# A nanobody against a Sporosarcina DUF503 protein

The nanobody covers a patch of β-strands on a DUF503 domain-containing protein from Sporosarcina, together with a neighbouring helix and loops. The surface mixes exposed backbone, hydrophobic side chains and scattered charges.

Target: MIVYAECSFYIPAAASLKEKRAVLNRMRDRVKNSYNVSVAEIEHQDLWQRTTFALVAVASSKDAAEREVRRAIRLFESNPDWEMTTCTVDYL

Starting binder: EVQLVESGGGVVQPGGSLRLSCAASGFTVSSNKMYWYRQAAGIERELIASITKKGSTKYVDSVKGRFTISRDNSENTMYLQMNSLRAEDTGLYYCTAFVLIGRTIWYEDHDVYWGQGTLVTVSS

Folding the sequences together gives this model.
């Protein structure tokens, strides 16, 4: 069973791509190390204050995959350096 | 329906003061995170001040102690009081708001809205 999410963010204080990437790299690494999900930036790579991450989990059950994605989203929300704007979830 | 309109910009001498206004419609200023940015010619926009839903404020070092962000719920307006103005404060000043736009079972979705800006010129 596959659960897929797209999470979009606003980064109020980022004034360069370097500052943006520092925030993104730390959060991507924390999610990858904490939960069984694949994660990648899929949109707004050229914008300093915006990003969209895709998250995907595969597991033997829908509930198990959904739990990994839900926990990863909560970790993203906990970061004070960005604001999550939107989050969509699809079941594949 | 969400709109932000800045006003109060103008020309002042160094050491002077201005109060900028950010009049909001389509949401309440006390219920949303809001920000002030400035942009000097040829430079990228810079976050200079923020206020949370609970009223907690933050400022960048270059304006701390000189600028004060506030809100007036009866006017549905955010303000930026700018004192001890310097030439380097010259620029276009924008307000932004982080506004709830909908809810899903997964998240309370928000977006960021911008005003058109008000010009501040500090010159002798």

Numbering is sequential along each chain and follows no antibody scheme. The binder's CDR3 runs along the target strand from Glu83 to Val89 and reaches the helix bearing Arg70. CDR1 and framework residues cover target Tyr10, Pro12 and nearby loops.

All structures and outcomes here are computed, and none is measured. Each candidate carries substitutions in the parent sequence, the best binder so far, and is compared with it.

## CDR3 along the helix and strand

The first candidate is Trp106Glu. The tryptophan lies against target Glu66, Arg70, Ile73, Val89 and Tyr91, and hydrogen-bonds to Tyr91. Once the substitution is adopted, the binder is predicted to bind more tightly, and this becomes the parent sequence.

Glu106 forms a salt bridge with target Arg70. Binder Tyr107 trades its contacts with target Glu77 and Met84 for a hydrogen bond to Arg70 and packing against Ile73. Polar partners for the arginine seem to outweigh the lost aromatic surface.

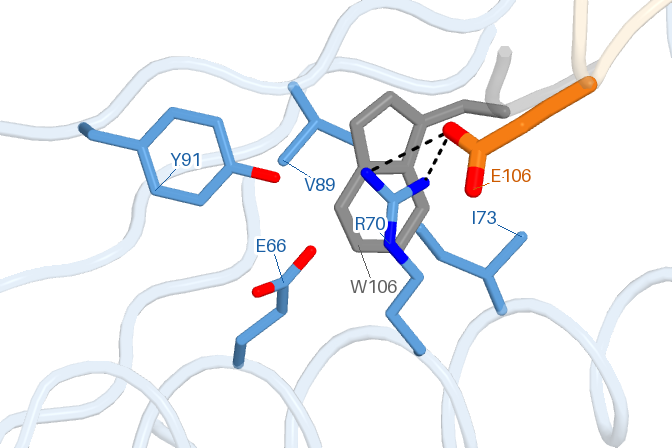
Trp106Glu, with the old side chain gray, the new one orange, and target Glu66, Arg70, Ile73, Val89 and Tyr91 blue. These views use one predicted model apiece and draw its polar contacts as dashes; some don't hold up in repeat predictions, and the text doesn't count them.

Tyr35Pro, Tyr107His and Asp109Ser come together. Tyr35 rests on target Tyr10 and Pro12, Tyr107 on Arg70, Ile73 and Cys87, and Asp109 on Thr86. We'd expect binding to be far weaker than the parent sequence's. The binder cannot be placed reliably, so there are no new contacts to read, though proline may distort its own strand.

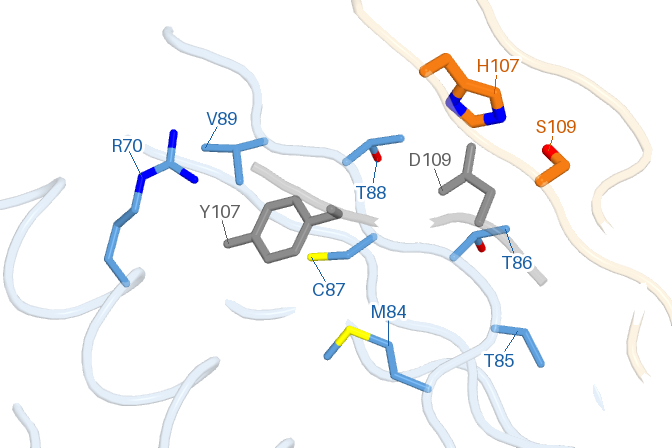
Tyr107His and Asp109Ser, overlaid on the parent's pose, near target Arg70 and Met84 to Val89.

Phe98Asn, Tyr107Arg and Val112Gln replace a ring touching target Tyr10, Glu83 and Thr85, the tyrosine bonded to target Arg70, and a valine against target Tyr10 and Arg50. Together they appear to impair predicted binding severely. No credible complex emerges, perhaps because hydrophobic packing is lost and a positive charge approaches Arg70.

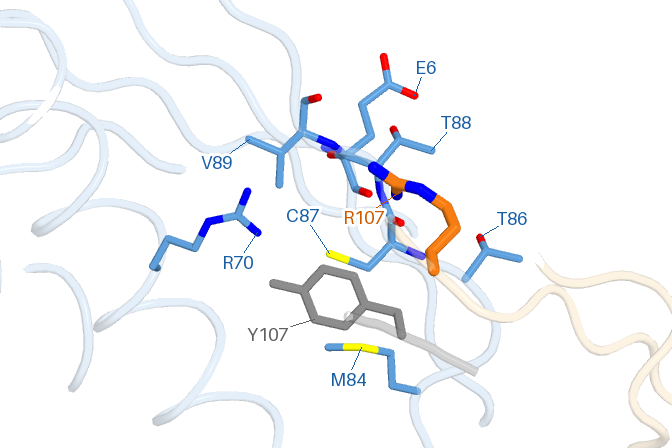
Tyr107Arg, overlaid on the parent's pose, near target Arg70, Met84 and Cys87.

Thr96Gln, Glu106Asp and Val112Tyr alter a threonine grazing target Tyr10, the acid paired with target Arg70, and the valine on target Tyr10 and Arg50. This candidate is expected to fall far short of the parent sequence. Its placement is uncertain, and crowding around Tyr10 is one possible cause.

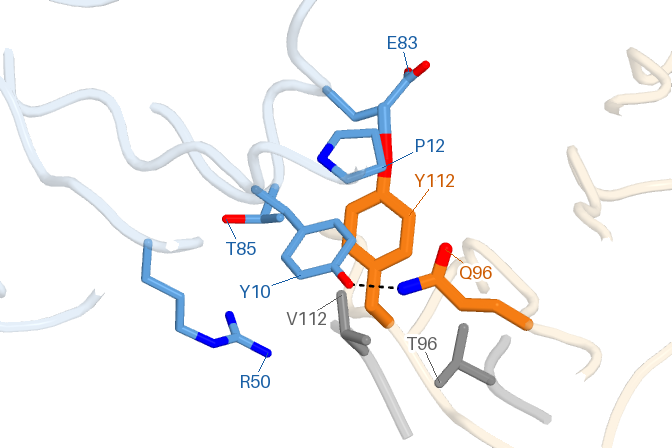
Val112Tyr and Thr96Gln near target Tyr10, Pro12 and Arg50.

## Around target Tyr10, Arg50 and Glu83

Tyr35Trp, Tyr107Phe and Asp111Arg change the ring on target Tyr10 and Pro12, the hydrogen-bonding partner of target Arg70, and the acid paired with target Arg50. When they are introduced, the modelled complex is much weaker, with no dependable geometry. Repulsion between the new arginine and Arg50 is plausible, but is not tested separately.

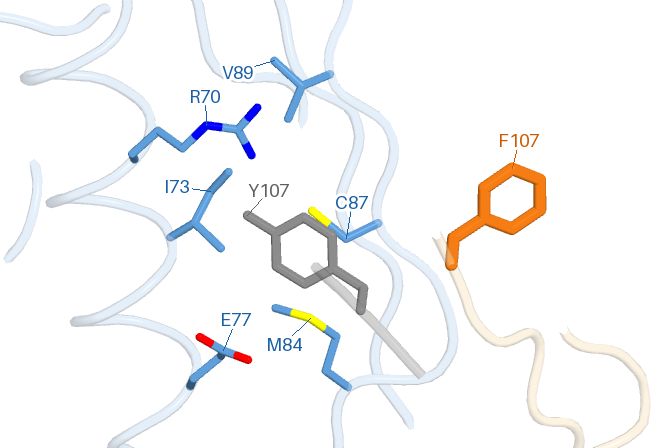
Tyr107Phe, overlaid on the parent's pose, near target Arg70, Ile73 and Cys87.

Lys33His, Asp109Phe and Val112Ile involve a salt bridge to target Glu83, packing on target Thr86, and the valine's contacts with target Tyr10 and Arg50. With all three, predicted affinity drops sharply. The binder finds no clear position, so contacts cannot apportion the loss.

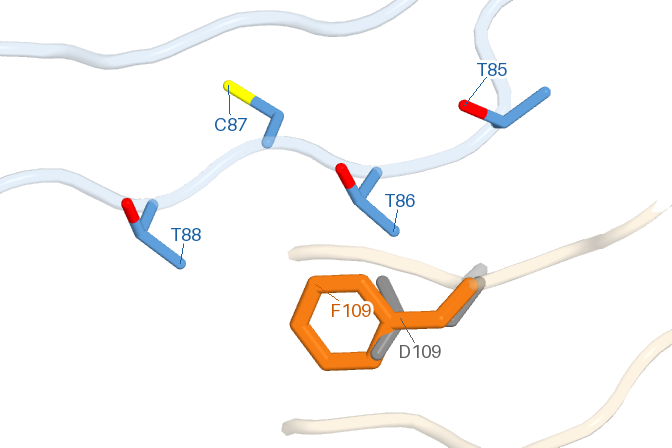
Asp109Phe beside target Thr85, Thr86, Cys87 and Thr88.

Val112Met alone lengthens the side chain against target Tyr10 and Arg50. With methionine in place, the binder is predicted to bind far more loosely. No trustworthy structure results, but the site may need a compact residue.

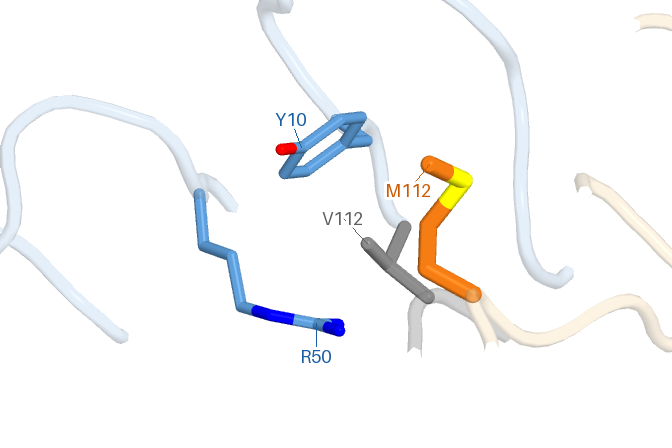
Val112Met beside target Tyr10 and Arg50.

Lys33His alone replaces the lysine that lies against target Glu83 and pairs with its charge. We'd expect much weaker binding than the parent sequence's, and the docking is unresolved. Histidine is shorter and mostly neutral, so it probably cannot sustain the salt bridge.

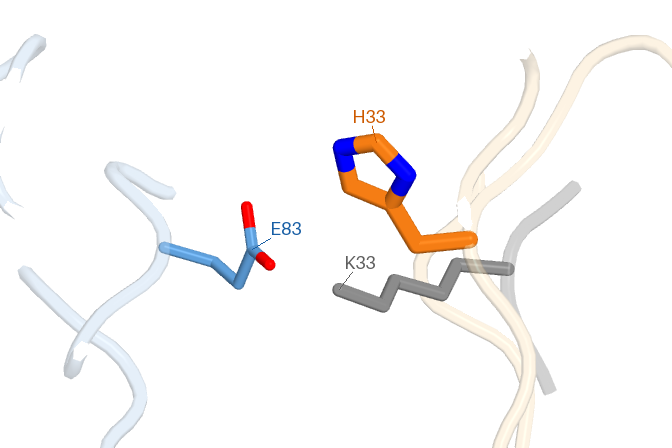
Lys33His beside target Glu83.

Tyr35Ala substitutes a methyl side chain for the aromatic one on target Tyr10 and Pro12. It appears to impair computed binding greatly, leaving no convincing arrangement. Alanine presumably leaves both target rings poorly covered.

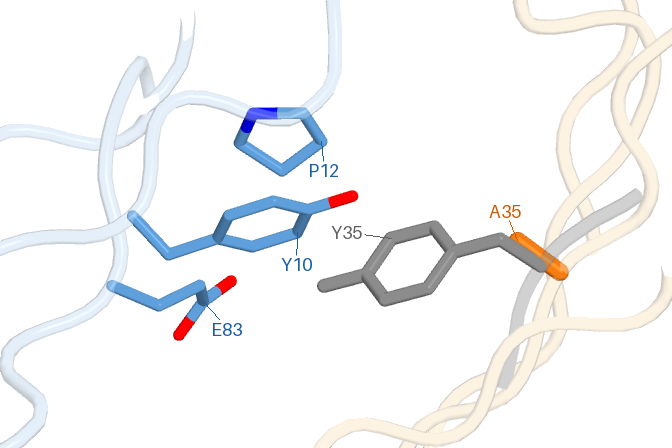
Tyr35Ala, overlaid on the parent's pose, near target Tyr10, Pro12 and Glu83.

Val112Asn puts an amide where valine meets target Tyr10 and Arg50. The candidate is expected to trail the parent sequence by a wide margin, and cannot be positioned with confidence. Taken with methionine, this suggests that both compactness and hydrophobicity matter here.

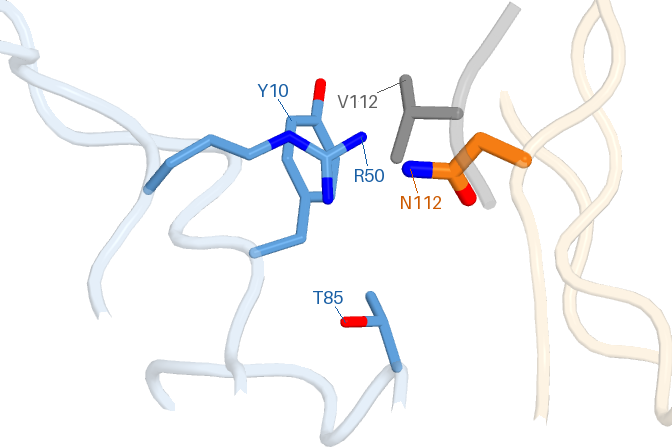
Val112Asn near target Tyr10, Arg50 and Thr85.

## The strand from Glu83 to Thr88 and its flanks

Glu106Met, Asp109Phe and Asp111Lys replace acids that contact target Arg70, Thr86 and Arg50, respectively. With these introduced, the predicted complex is far weaker and its structure unreliable. Removing the partners of both arginines is a likely reason.

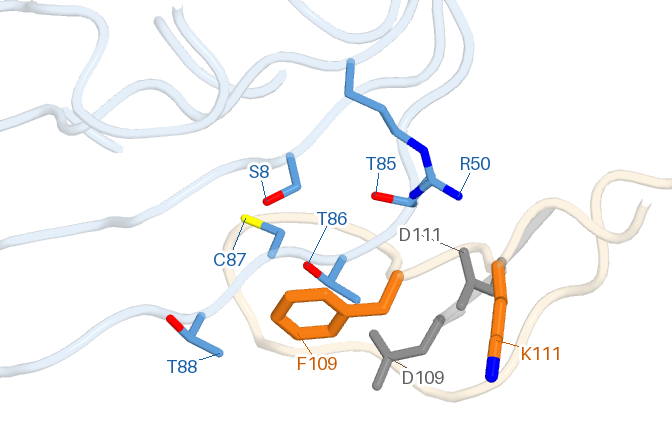
Asp109Phe and Asp111Lys, overlaid on the parent's pose, near target Arg50 and Thr85 to Thr88.

Next come Thr52Ser, Phe98Leu and Thr104Ile. Neither threonine touches the target consistently, while Phe98 meets target Tyr10, Glu83 and Thr85. Predicted affinity increases, and all three enter the parent sequence.

Ile104 now rests against target Thr88, Leu98 keeps only Glu83, and Ser52 makes no lasting contact. Binder Asp109 switches to hydrogen-bonding with target Thr86, and binder His110 gains packing on target Thr85. A closer fit along the strand may explain the gain, though no single substitution can be credited.

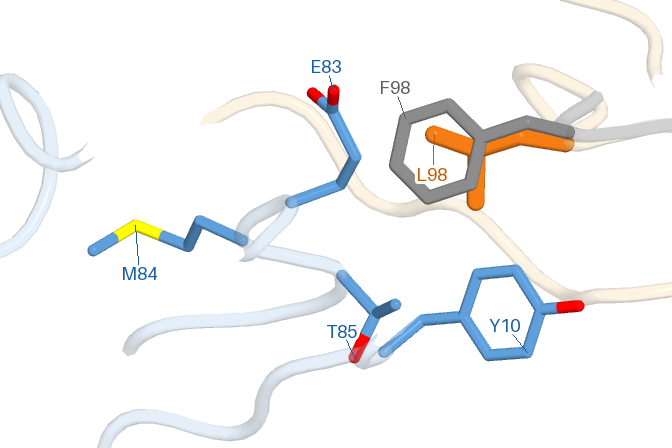
Phe98Leu near target Tyr10, Glu83, Met84 and Thr85.

Lys33Arg, Ile104Phe and Val112Met enlarge the residues on target Glu83, Thr88 and Tyr10. Once they are made, the binder is expected to hold far more loosely, with no well-defined position. Val112Met was damaging alone and could suffice, so we learn little about the other two.

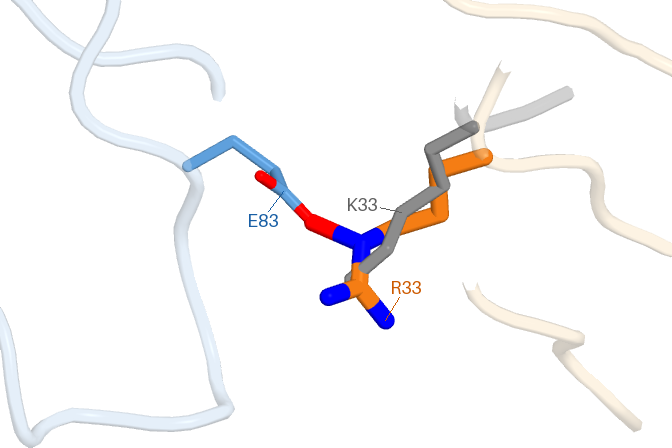
Lys33Arg beside target Glu83.

Tyr35Phe, Tyr107Phe and Val112Ile change the tyrosine on target Tyr10 and Pro12, the tyrosine on target Arg70, Ile73 and Cys87, and the valine on target Tyr10. We'd expect weaker binding than the parent sequence's. Phe35 and Ile112 keep the earlier contacts, while Phe107 retains its packing and adds target Val89 but loses the hydrogen bond to Arg70. That missing bond is the likeliest cost, although it is not isolated.

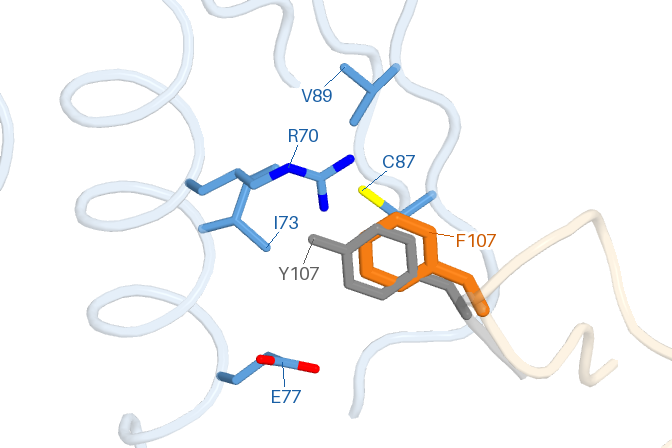
Tyr107Phe near target Arg70, Ile73, Cys87 and Val89.

Lys54Asp, Leu100Thr and Asp109Thr alter two residues without persistent target contacts and the aspartate hydrogen-bonded to target Thr86. They appear to improve predicted binding, and all are carried forward. Thr109 only brushes target Thr85 and Thr86, while binder Val112 regains target Arg50. Asp54 and Thr100 form no stable contacts, so the interface offers little explanation.

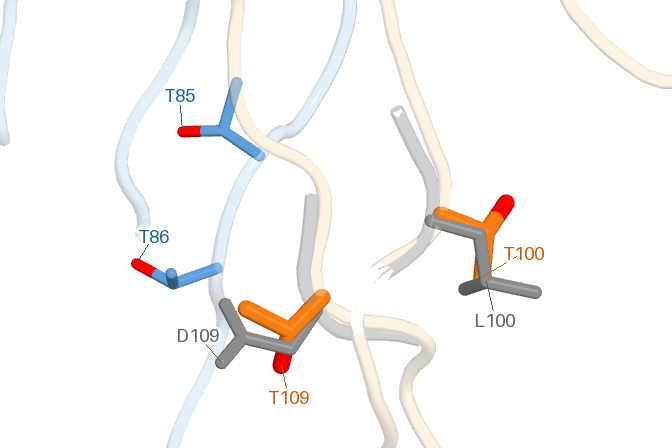
Asp109Thr and Leu100Thr with target Thr85 and Thr86.

## Across the strand to the helix

Leu98Lys, Glu106Gln and Val112Ile change the leucine on target Glu83, the acid bridging to target Arg70, and the valine on target Tyr10 and Arg50. The candidate is expected to fall far below the parent sequence, and yields no reliable complex. Since isoleucine has already kept its contacts at 112, neutralizing Glu106 or burying a lysine is the more likely cause.

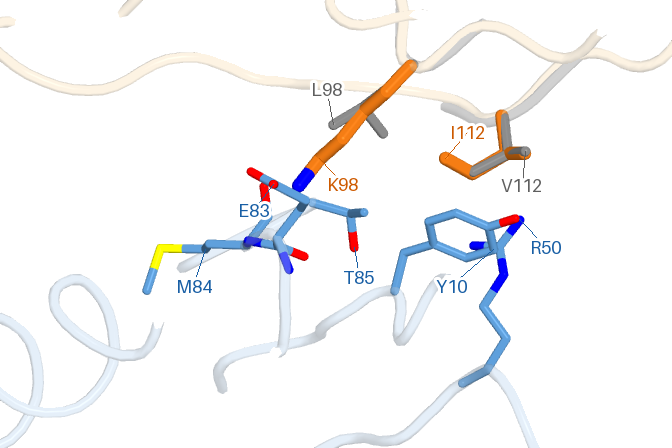
Leu98Lys and Val112Ile, overlaid on the parent's pose, near target Tyr10, Arg50 and Glu83.

Tyr35Gly, Thr96Ile and Ile104Leu replace the ring on target Tyr10 and Pro12, the threonine skimming Tyr10, and the isoleucine on target Thr88. When they are introduced, the computed complex is much weaker and its arrangement doubtful. As with alanine, losing the ring at 35 may be enough.

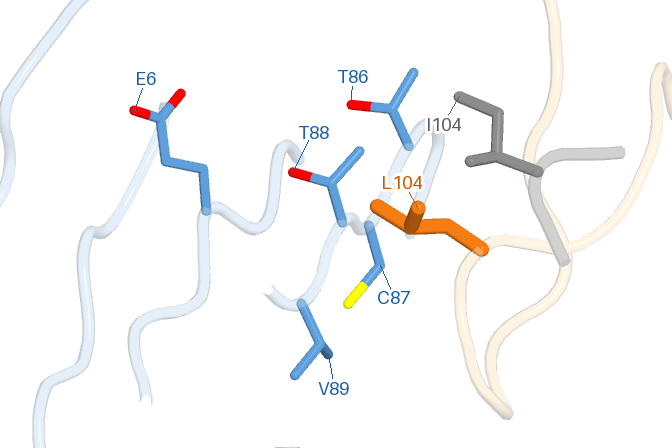
Ile104Leu, overlaid on the parent's pose, near target Glu6 and Thr86 to Val89.

Lys33Trp, Ile104Ser and Glu106Asp change the partners of target Glu83, Thr88 and Arg70. Affinity is predicted to decrease steeply. Trp33 contacts and hydrogen-bonds to Glu83 without pairing its charge, Ser104 lets go of Thr88, and binder Val112 loses target Arg50. Asp106 still bridges to Arg70, which suggests the damage comes mainly from the other two substitutions.

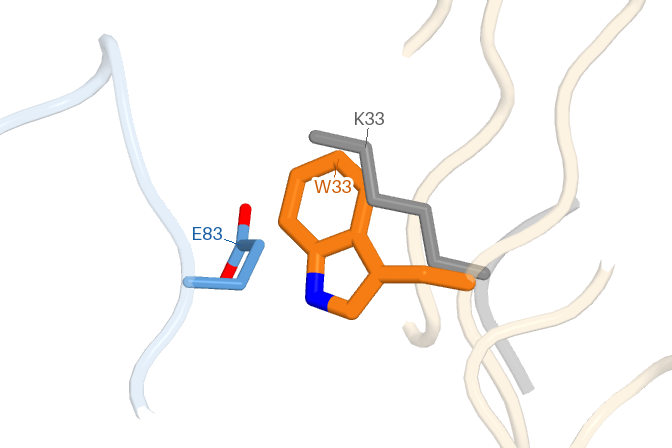
Lys33Trp beside target Glu83.

## The whole interface

The best design carries Thr52Ser, Lys54Asp, Phe98Leu, Leu100Thr, Thr104Ile, Trp106Glu and Asp109Thr, and is predicted to bind far better than the starting binder.

Best design: EVQLVESGGGVVQPGGSLRLSCAASGFTVSSNKMYWYRQAAGIERELIASISKDGSTKYVDSVKGRFTISRDNSENTMYLQMNSLRAEDTGLYYCTALVTIGRIIEYETHDVYWGQGTLVTVSS

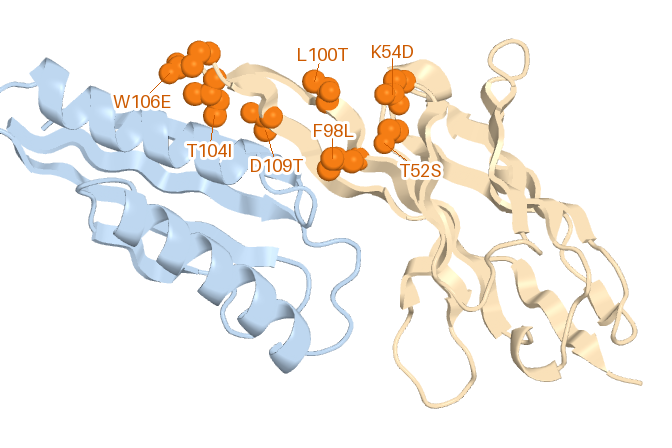
The final complex, with the target pale blue, the binder pale orange and side chains that differ from the start as orange spheres.

The predictions favor a binder that answers the target's charges: Lys33 for Glu83, Glu106 for Arg70 and Asp111 for Arg50. Tyrosine suits binder position 107, where it both hydrogen-bonds to Arg70 and packs against target Ile73 and Cys87.

Around target Tyr10, they favor an aromatic ring at binder position 35 and a compact hydrophobic residue, preferably valine, at 112. Along the strand, the best design sets Leu98 against target Glu83 and Ile104 against target Thr88, though these arrived together. Binder His110 pairs its backbone with target Thr85, and framework Tyr37, Glu44 and Leu47 cover the target's loops, but none of these four was varied.

The clearest things to avoid are losing the ring at 35, putting histidine at 33, and placing a long or polar side chain at 112. Combined substitutions also argue, less directly, against neutralizing Glu106, reversing the charge at 111 or removing the hydroxyl of Tyr107.